# Fitting a nanobody to an Rrf2 family regulator

How does a binder hold a surface where charged, polar and small nonpolar groups lie side by side? Each polar group it covers gives up water and needs a partner in return, while the nonpolar parts need a close fit. That is the problem posed by this largely helical site on a bacterial Rrf2 family transcriptional regulator. All structures and effects on binding described here are computed, and none has been measured.

Target sequence: MFSQTTEYALRAMSCLALAPDQLVPTTTLAAMTKVPTNYLAKVLQQLAAANMITGRRGVGGGYRLARPADSITLLEIVNTVGTLQRITTCPLGLPNHGPNLCPLHRSMDNAAAAVIKMFDGVTLKNLIDQPNSLNKPLCDARATQDITVHGTLRVRNGVAVG

Starting nanobody: QVQLVESGGGVVQPGRSLRLSCAASGSTDNIYRMGWYRQAPGKQRELVASIGLSTDTKNYADSVKGRFTISRDNSKNTMYLQMNSLKPEDTAVYYCYASLRIYNPNGRFRGDLYWGQGTQVTVSS

Predicted structure:
Amino acid sequence: MFSQTTEYALRAMSCLALAPDQLVPTTTLAAMTKVPTNYLAKVLQQLAAANMITGRRGVGGGYRLARPADSITLLEIVNTVGTLQRITTCPLGLPNHGPNLCPLHRSMDNAAAAVIKMFDGVTLKNLIDQPNSLNKPLCDARATQDITVHGTLRVRNGVAVG
Amino acid sequence: QVQLVESGGGVVQPGRSLRLSCAASGSTDNIYRMGWYRQAPGKQRELVASIGLSTDTKNYADSVKGRFTISRDNSKNTMYLQMNSLKPEDTAVYYCYASLRIYNPNGRFRGDLYWGQGTQVTVSS
């Protein structure tokens, strides 16, 4: 149903929402999301170009959400890196279809409409606040304990203090 | 670009109602989602309610569910927030926002966020 790029974008945005005011290095985010680092870098570039995230290069750099998590729907993320749209005209272009959808494309459009409505109804804030997120975490939290955010935070549980 | 103008704020007693309006003008065809944030003195700005313009999908903060209703008038590019059973905790500057979907040359969408100037709501006896 969703492309690999779309899934990786959704994973990345969900993990950034857990630390909305902190820059998260790409290597840390790759560990948190289980996305290959080079693929994740491409996905993050698309999200940054779309104003979904903002970042800083170099040592101590990384990404964070560019907008509040409660202003970002899952649908916006999907449509940043992919396309999930209604079907408004029959792709077959047959003369007897006119402006209406045939039964096949009507069924496909009904499915698209349902997914579009579902994803427009869920913000990143809603996602991270769901009761099951504590028991079925969105991200590998072990990566944040084992990987120090560079430059500005001090952590005492087995990582460098600096 | 897009201009957002809030109206309807004021001073009211607890338990009373207000209706905020947000009129959008300019390049409104690209508006994807609209909503309201509020900011009380010394607090962070928080989402109050939002509505998807093509889906009519609504989202509310837990603190306002059942008391506030977001709606819109398609013919006027206007969004409303009906605020019932107001409490002193609802005292804040209320900001209208719009999320825009801007077409880029490679066929992908880009999201931009626009804000209104804010309107003060004060709930006090």

Residues are numbered sequentially along each chain, without an antibody numbering scheme. At the outset, the nanobody's CDR1 and CDR2 gather around the target's Asp120, its framework meets Asp70, and its CDR3 lies against Ala50, Asn51 and Arg67. Every substitution is made in the nanobody, and each candidate is compared with the parent sequence, the best design up to that point.

## 1. D112I

What happens when D112I puts a hydrocarbon in place of a CDR3 carboxylate? The candidate is far less likely to bind, by the model. In the parent sequence, Asp112 hydrogen-bonds to the target's Asn51. Isoleucine's side chain cannot do that, and the complex is no longer predicted with confidence. The polar pairing may help hold the loop in place, so Asp112 stays.

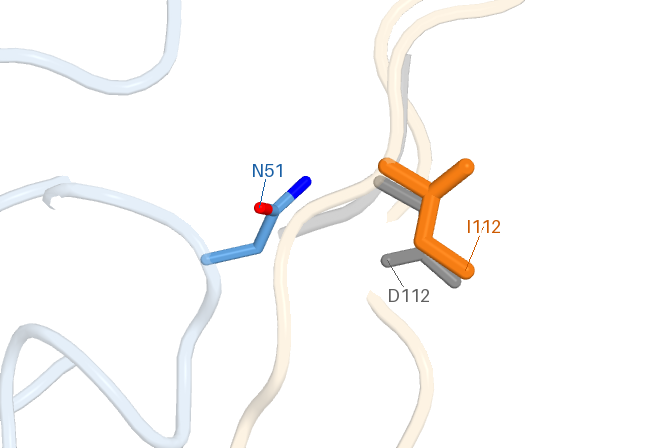
D112I beside the target's Asn51, with the old side chain gray, the new one orange and the target's residues blue. These views use one predicted model apiece and draw its polar contacts as dashes; some don't hold up in repeat predictions, and the text doesn't count them.

## 2. R108K

Does R108K, an exchange of one positive side chain for another in CDR3, matter? By the score, the candidate is about level with the parent sequence. Arg108 only grazes the target's Gln46, and lysine finds no lasting partner. There seems to be little to gain or lose here, and the substitution is not kept.

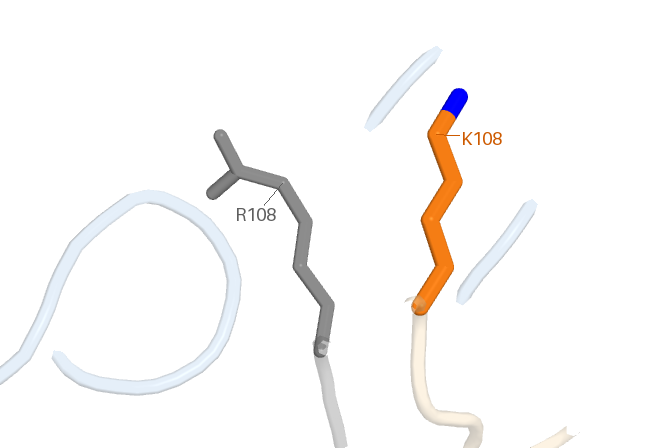
R108K, with the old binder laid onto the new pose and no target residue near enough to draw.

## 3. T57A

What comes of trimming a CDR2 threonine with T57A? The model finds this candidate more likely to bind. Thr57 rests against the target's Asp120 and Gly121, whereas alanine keeps only the Asp120 contact. Elsewhere, the nanobody's Asn59 gains a hydrogen bond to the backbone of Gly121, and its Tyr37 leaves the target's Pro68. A smaller side chain may let CDR2 settle more closely. The parent sequence now carries Ala57.

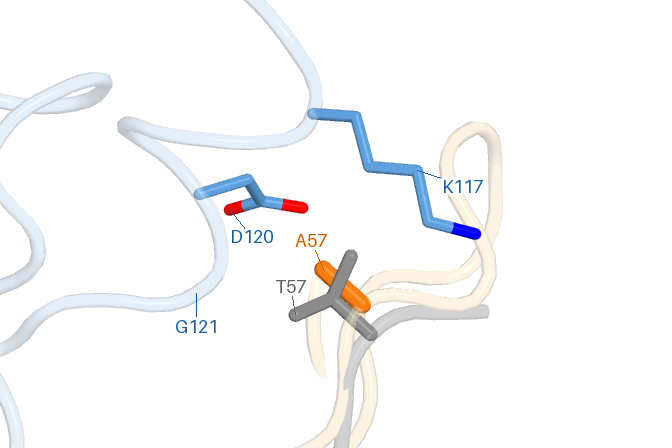
T57A with the target's Lys117, Asp120 and Gly121.

## 4. D56G+F109Y

How does D56G+F109Y fare, removing a CDR2 charge and adding a CDR3 hydroxyl? It is about as likely to bind as the parent sequence, by the model. Asp56 brushes the target's Lys117, and glycine makes no steady contact. The ring at 109 shifts from the target's Asn79 to Thr80. One slight contact goes and another is traded, which fits the flat result. Neither substitution is carried forward.

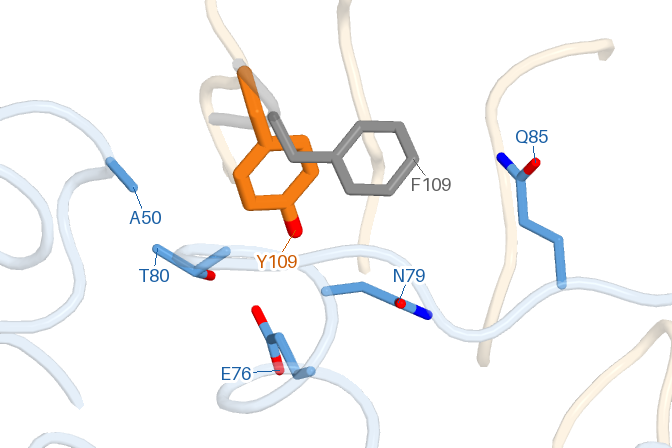
F109Y among the target's Ala50, Glu76, Asn79, Thr80 and Gln85.

## 5. L113D

CDR3's Leu113 lies against the target's Arg67, so what does L113D do? The candidate is inferior by the score. Aspartate does form a salt bridge with the arginine. However, the nanobody's Gly111 loses its backbone hydrogen bonds to the target's Ala50 and Asn51, and its Tyr37 stops packing against Asp70. The charge pair apparently fails to repay those losses. Leucine, which suits the hydrocarbon stem of an arginine, remains.

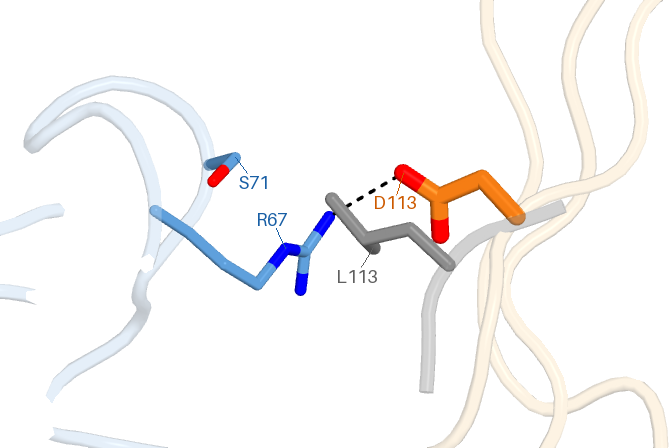
L113D next to the target's Arg67 and Ser71.

## 6. R33L+R108K

What if two arginines, in CDR1 and CDR3, change together in R33L+R108K? The result is far inferior by the score, and no reliable pose emerges. Arg33 ordinarily lies against the target's Thr73 and holds Asp120 through both a salt bridge and a hydrogen bond to its backbone. Leucine can supply neither bond. Since R108K alone made little difference earlier, R33L is the probable cause. The parent sequence is unchanged.

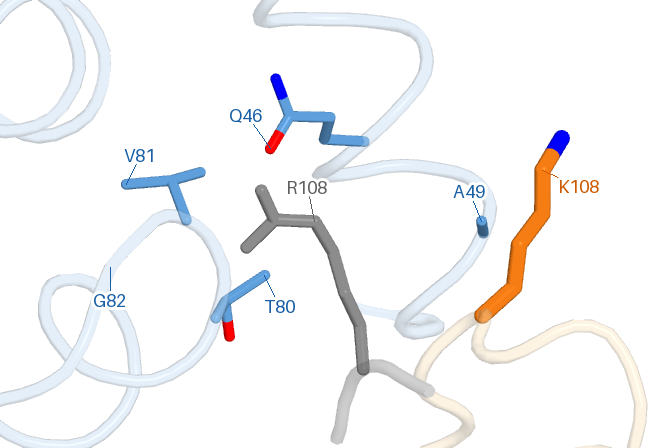
R108K, with the variant laid onto the earlier design's pose, near the target's Gln46, Ala49, Thr80, Val81 and Gly82.

## 7. A57S

What is the effect of the hydroxyl that A57S adds to CDR2? By the model, binding becomes much less likely. Serine keeps alanine's contact with the target's Asp120 and adds a hydrogen bond to the backbone of Lys117. The nanobody's Thr55 also gains a bond to Lys117, so the contacts do not explain the drop. Alanine has now outdone both threonine and serine, perhaps because a hydroxyl is costly to bury here, and it stays.

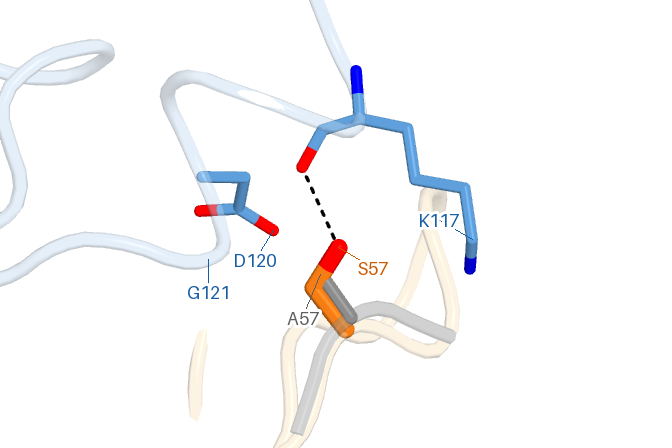
A57S with the target's Lys117, Asp120 and Gly121.

## 8. G111T

What follows when G111T gives a CDR3 glycine a side chain? This candidate is superior by the score. Gly111 uses its backbone to hydrogen-bond with the target's Ala50 and Asn51. Threonine preserves both bonds and adds one to the target's Arg67. The gain plausibly comes from reaching a new partner while keeping the old ones, and a branched residue may also steady the loop. Thr111 joins the parent sequence.

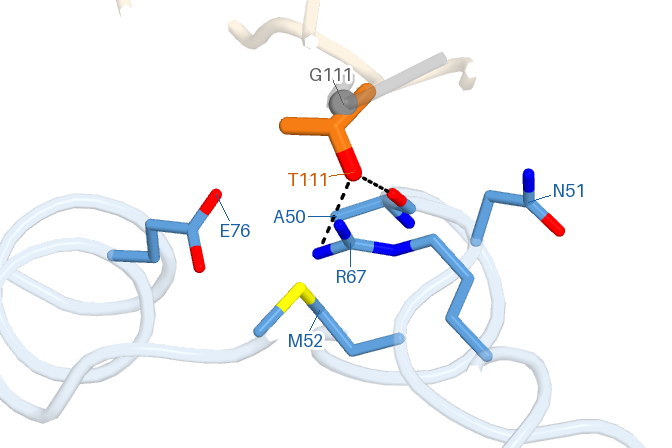
G111T amid the target's Ala50, Asn51, Met52, Arg67 and Glu76.

## 9. K58T+S99V

Where does K58T+S99V lead, with one substitution in CDR2 and one in CDR3? The pair is more likely to bind, by the model. Position 58 only skims the target's Gly121, whether lysine or threonine. Ser99, bonded to the target's Arg67 in the starting design, has no steady contact by now, whereas valine packs against that arginine. The nanobody's Tyr32 also switches its hydrogen bond from the target's Glu76 to Asp120. The new packing is a reasonable explanation, but neither substitution is tested alone. Both enter the parent sequence.

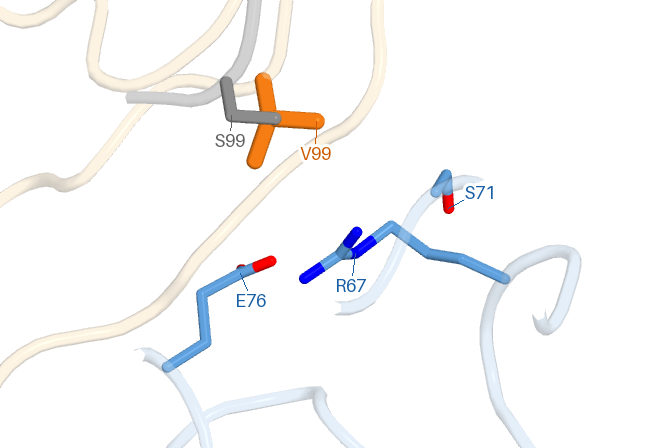
S99V near the target's Arg67, Ser71 and Glu76.

## 10. S54E+R110Y

How does the interface take S54E+R110Y, which adds an acid to CDR2 and removes a base from CDR3? The score hardly separates this candidate from the parent sequence. Position 54 has no steady contact before or after. Arg110 hydrogen-bonds to the backbone of the target's Ala49 and lies against Ala50 and Asn51, while tyrosine retains only the Ala50 contact. The nanobody's Tyr32 gains a bond to the target's Thr73, and its Thr111 engages Glu76. Gains and losses may cancel, and the pair is set aside.

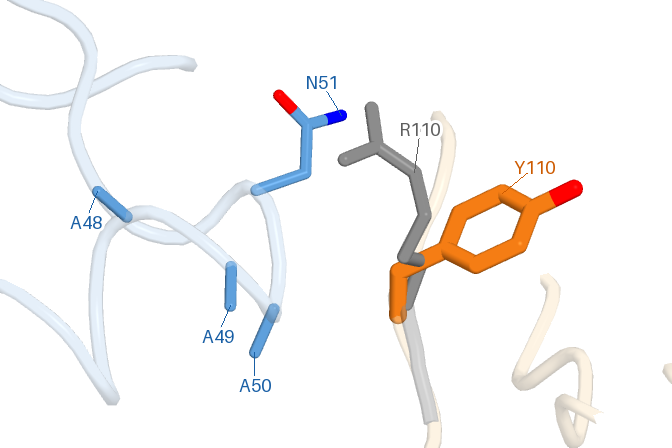
R110Y beside the target's Ala48, Ala49, Ala50 and Asn51.

## 11. R110G

And if R110G removes that side chain altogether? The model rates the candidate less likely to bind. Glycine scarcely reaches the target's Ala50 and gives up arginine's contacts with Ala49 and Asn51. The losses spread, as the nanobody's Tyr32, Val99 and Phe109 let go of the target's Asp120, Arg67 and Thr80, respectively. A substantial side chain at 110 seems to brace the wider interface. Arg110 is retained.

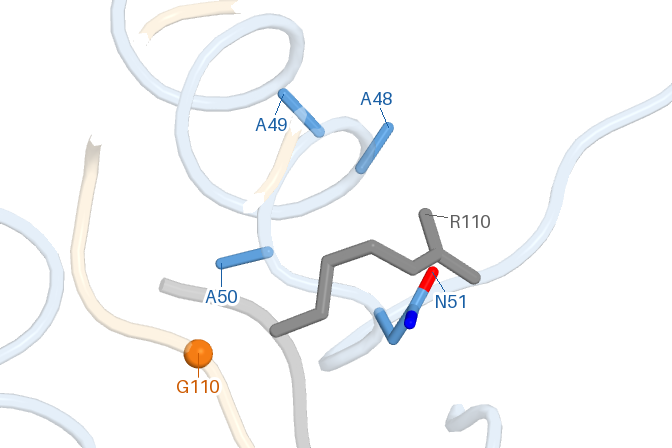
R110G beside the target's Ala48, Ala49, Ala50 and Asn51.

## 12. R110Y

What does R110Y do on its own? It leaves the candidate roughly as likely to bind, by the model. Tyrosine again rests on the target's Ala50 without arginine's bond to Ala49, and the nanobody's Asp112 loses its bond to the target's Asn51. Set beside glycine, this suggests that bulk at 110 matters more than charge. It also suggests that the missing Asn51 bond alone may not account for the result of D112I. The parent sequence keeps arginine.

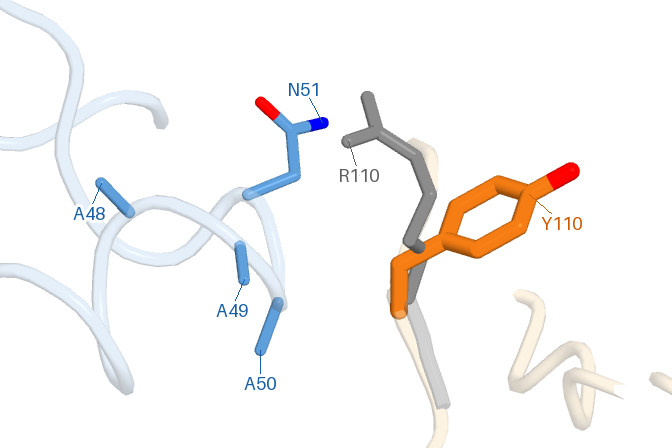
R110Y as a single substitution, with the target's Ala48, Ala49, Ala50 and Asn51.

## 13. T55D+D112S

What happens when T55D+D112S adds an aspartate to CDR2 and takes one from CDR3? By the score the candidate is greatly inferior, and its placement on the target is uncertain. Thr55 normally touches and hydrogen-bonds to the target's Asp120, so aspartate would bring two negative charges together. Serine at 112 removes the carboxylate that pairs with the target's Asn51. Either could be responsible, and neither is adopted.

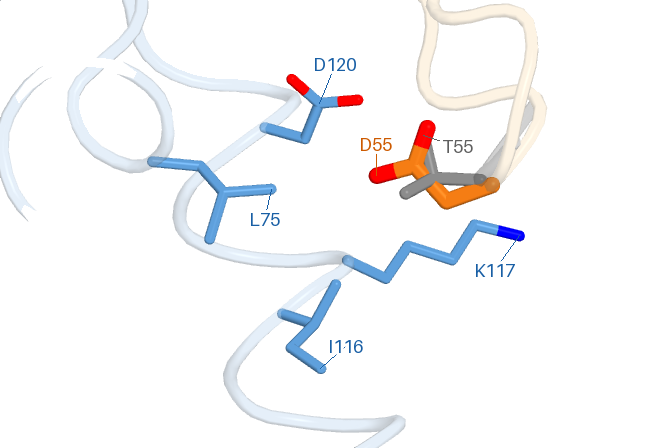
T55D, with the variant laid onto the earlier design's pose, near the target's Leu75, Ile116, Lys117 and Asp120.

## 14. G52N

What does G52N bring to CDR2? The model makes this candidate far less likely to bind and cannot place it with confidence. Gly52 makes only glancing contact with the target's Asp120, so lost contacts explain little. Asparagine may crowd the groups gathered around that aspartate, or the loop may need a backbone shape that glycine adopts more easily. Gly52 stays.

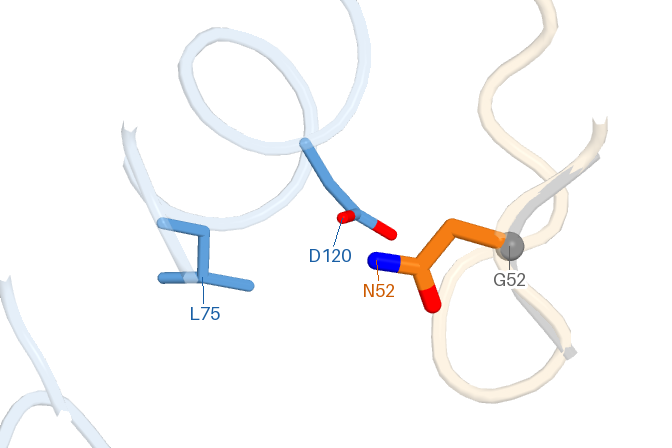
G52N, with the variant laid onto the earlier design's pose, near the target's Leu75 and Asp120.

## 15. F109Y+L113M

How do two conservative CDR3 substitutions, F109Y+L113M, compare? They come out about even with the parent sequence by the score. Tyrosine keeps phenylalanine's packing against the target's Asn79 and Thr80, adding hydrogen bonds to Thr80 and the backbone of Glu76. Methionine extends leucine's contact with the target's Arg67 to Pro68 and Ser71. The extra contacts bring no clear benefit, perhaps because they only replace interactions with water, and the pair is not kept.

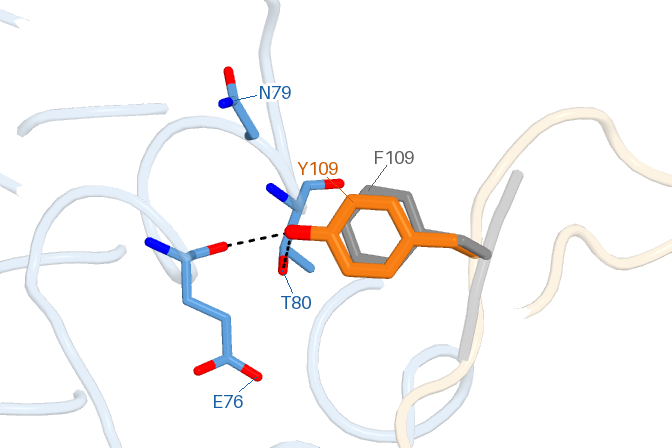
F109Y with the target's Glu76, Asn79 and Thr80.

## What the target asks of a binder

The best design carries T57A+K58T+S99V+G111T. By the model it is far more likely to bind than the starting nanobody, and its interface is predicted with confidence.

Final nanobody: QVQLVESGGGVVQPGRSLRLSCAASGSTDNIYRMGWYRQAPGKQRELVASIGLSTDATNYADSVKGRFTISRDNSKNTMYLQMNSLKPEDTAVYYCYAVLRIYNPNGRFRTDLYWGQGTQVTVSS

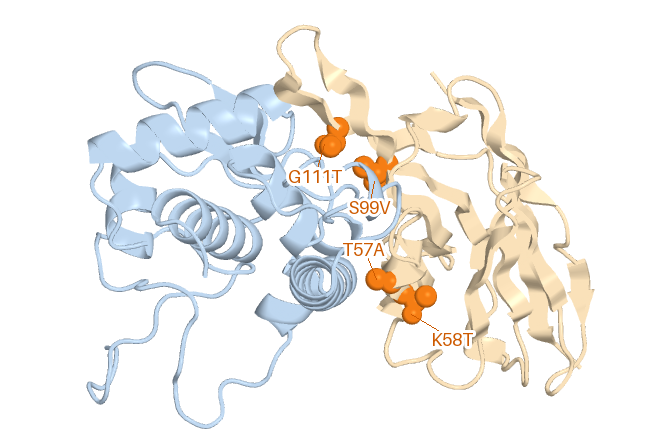
The whole final complex, with the target pale blue, the binder pale orange and the side chains that differ from the start as orange spheres.

Around the target's Asp120, the predictions favor a positive charge at nanobody position 33, neutral hydrogen-bond donors at 32 and 55, and very small residues nearby: glycine at 52 and alanine at 57. The nanobody's Asn59 bonds to the target's Gly121 and Asn126, while its framework Tyr37 and Leu47 hold Asp70, though these three positions are never varied.

Along the target's Ala49, Ala50 and Asn51, the predictions favor a large side chain at CDR3 position 110, threonine at 111 with its backbone bonds intact, and aspartate at 112. The target's Arg67 appears best served by nonpolar packing from 99 and 113 together with the hydrogen bond from 111. Either phenylalanine or tyrosine at 109 can cover the target's Asn79 and Thr80.

The predictions argue against enlarging 52, putting a hydroxyl at 57, stripping 110 to glycine, placing an acid at 113, or giving up Arg33 or Asp112. An acid at 55 is also suspect. On this surface, a new bond is not enough to improve a modelled design, and the favored substitutions leave the main existing anchors in place.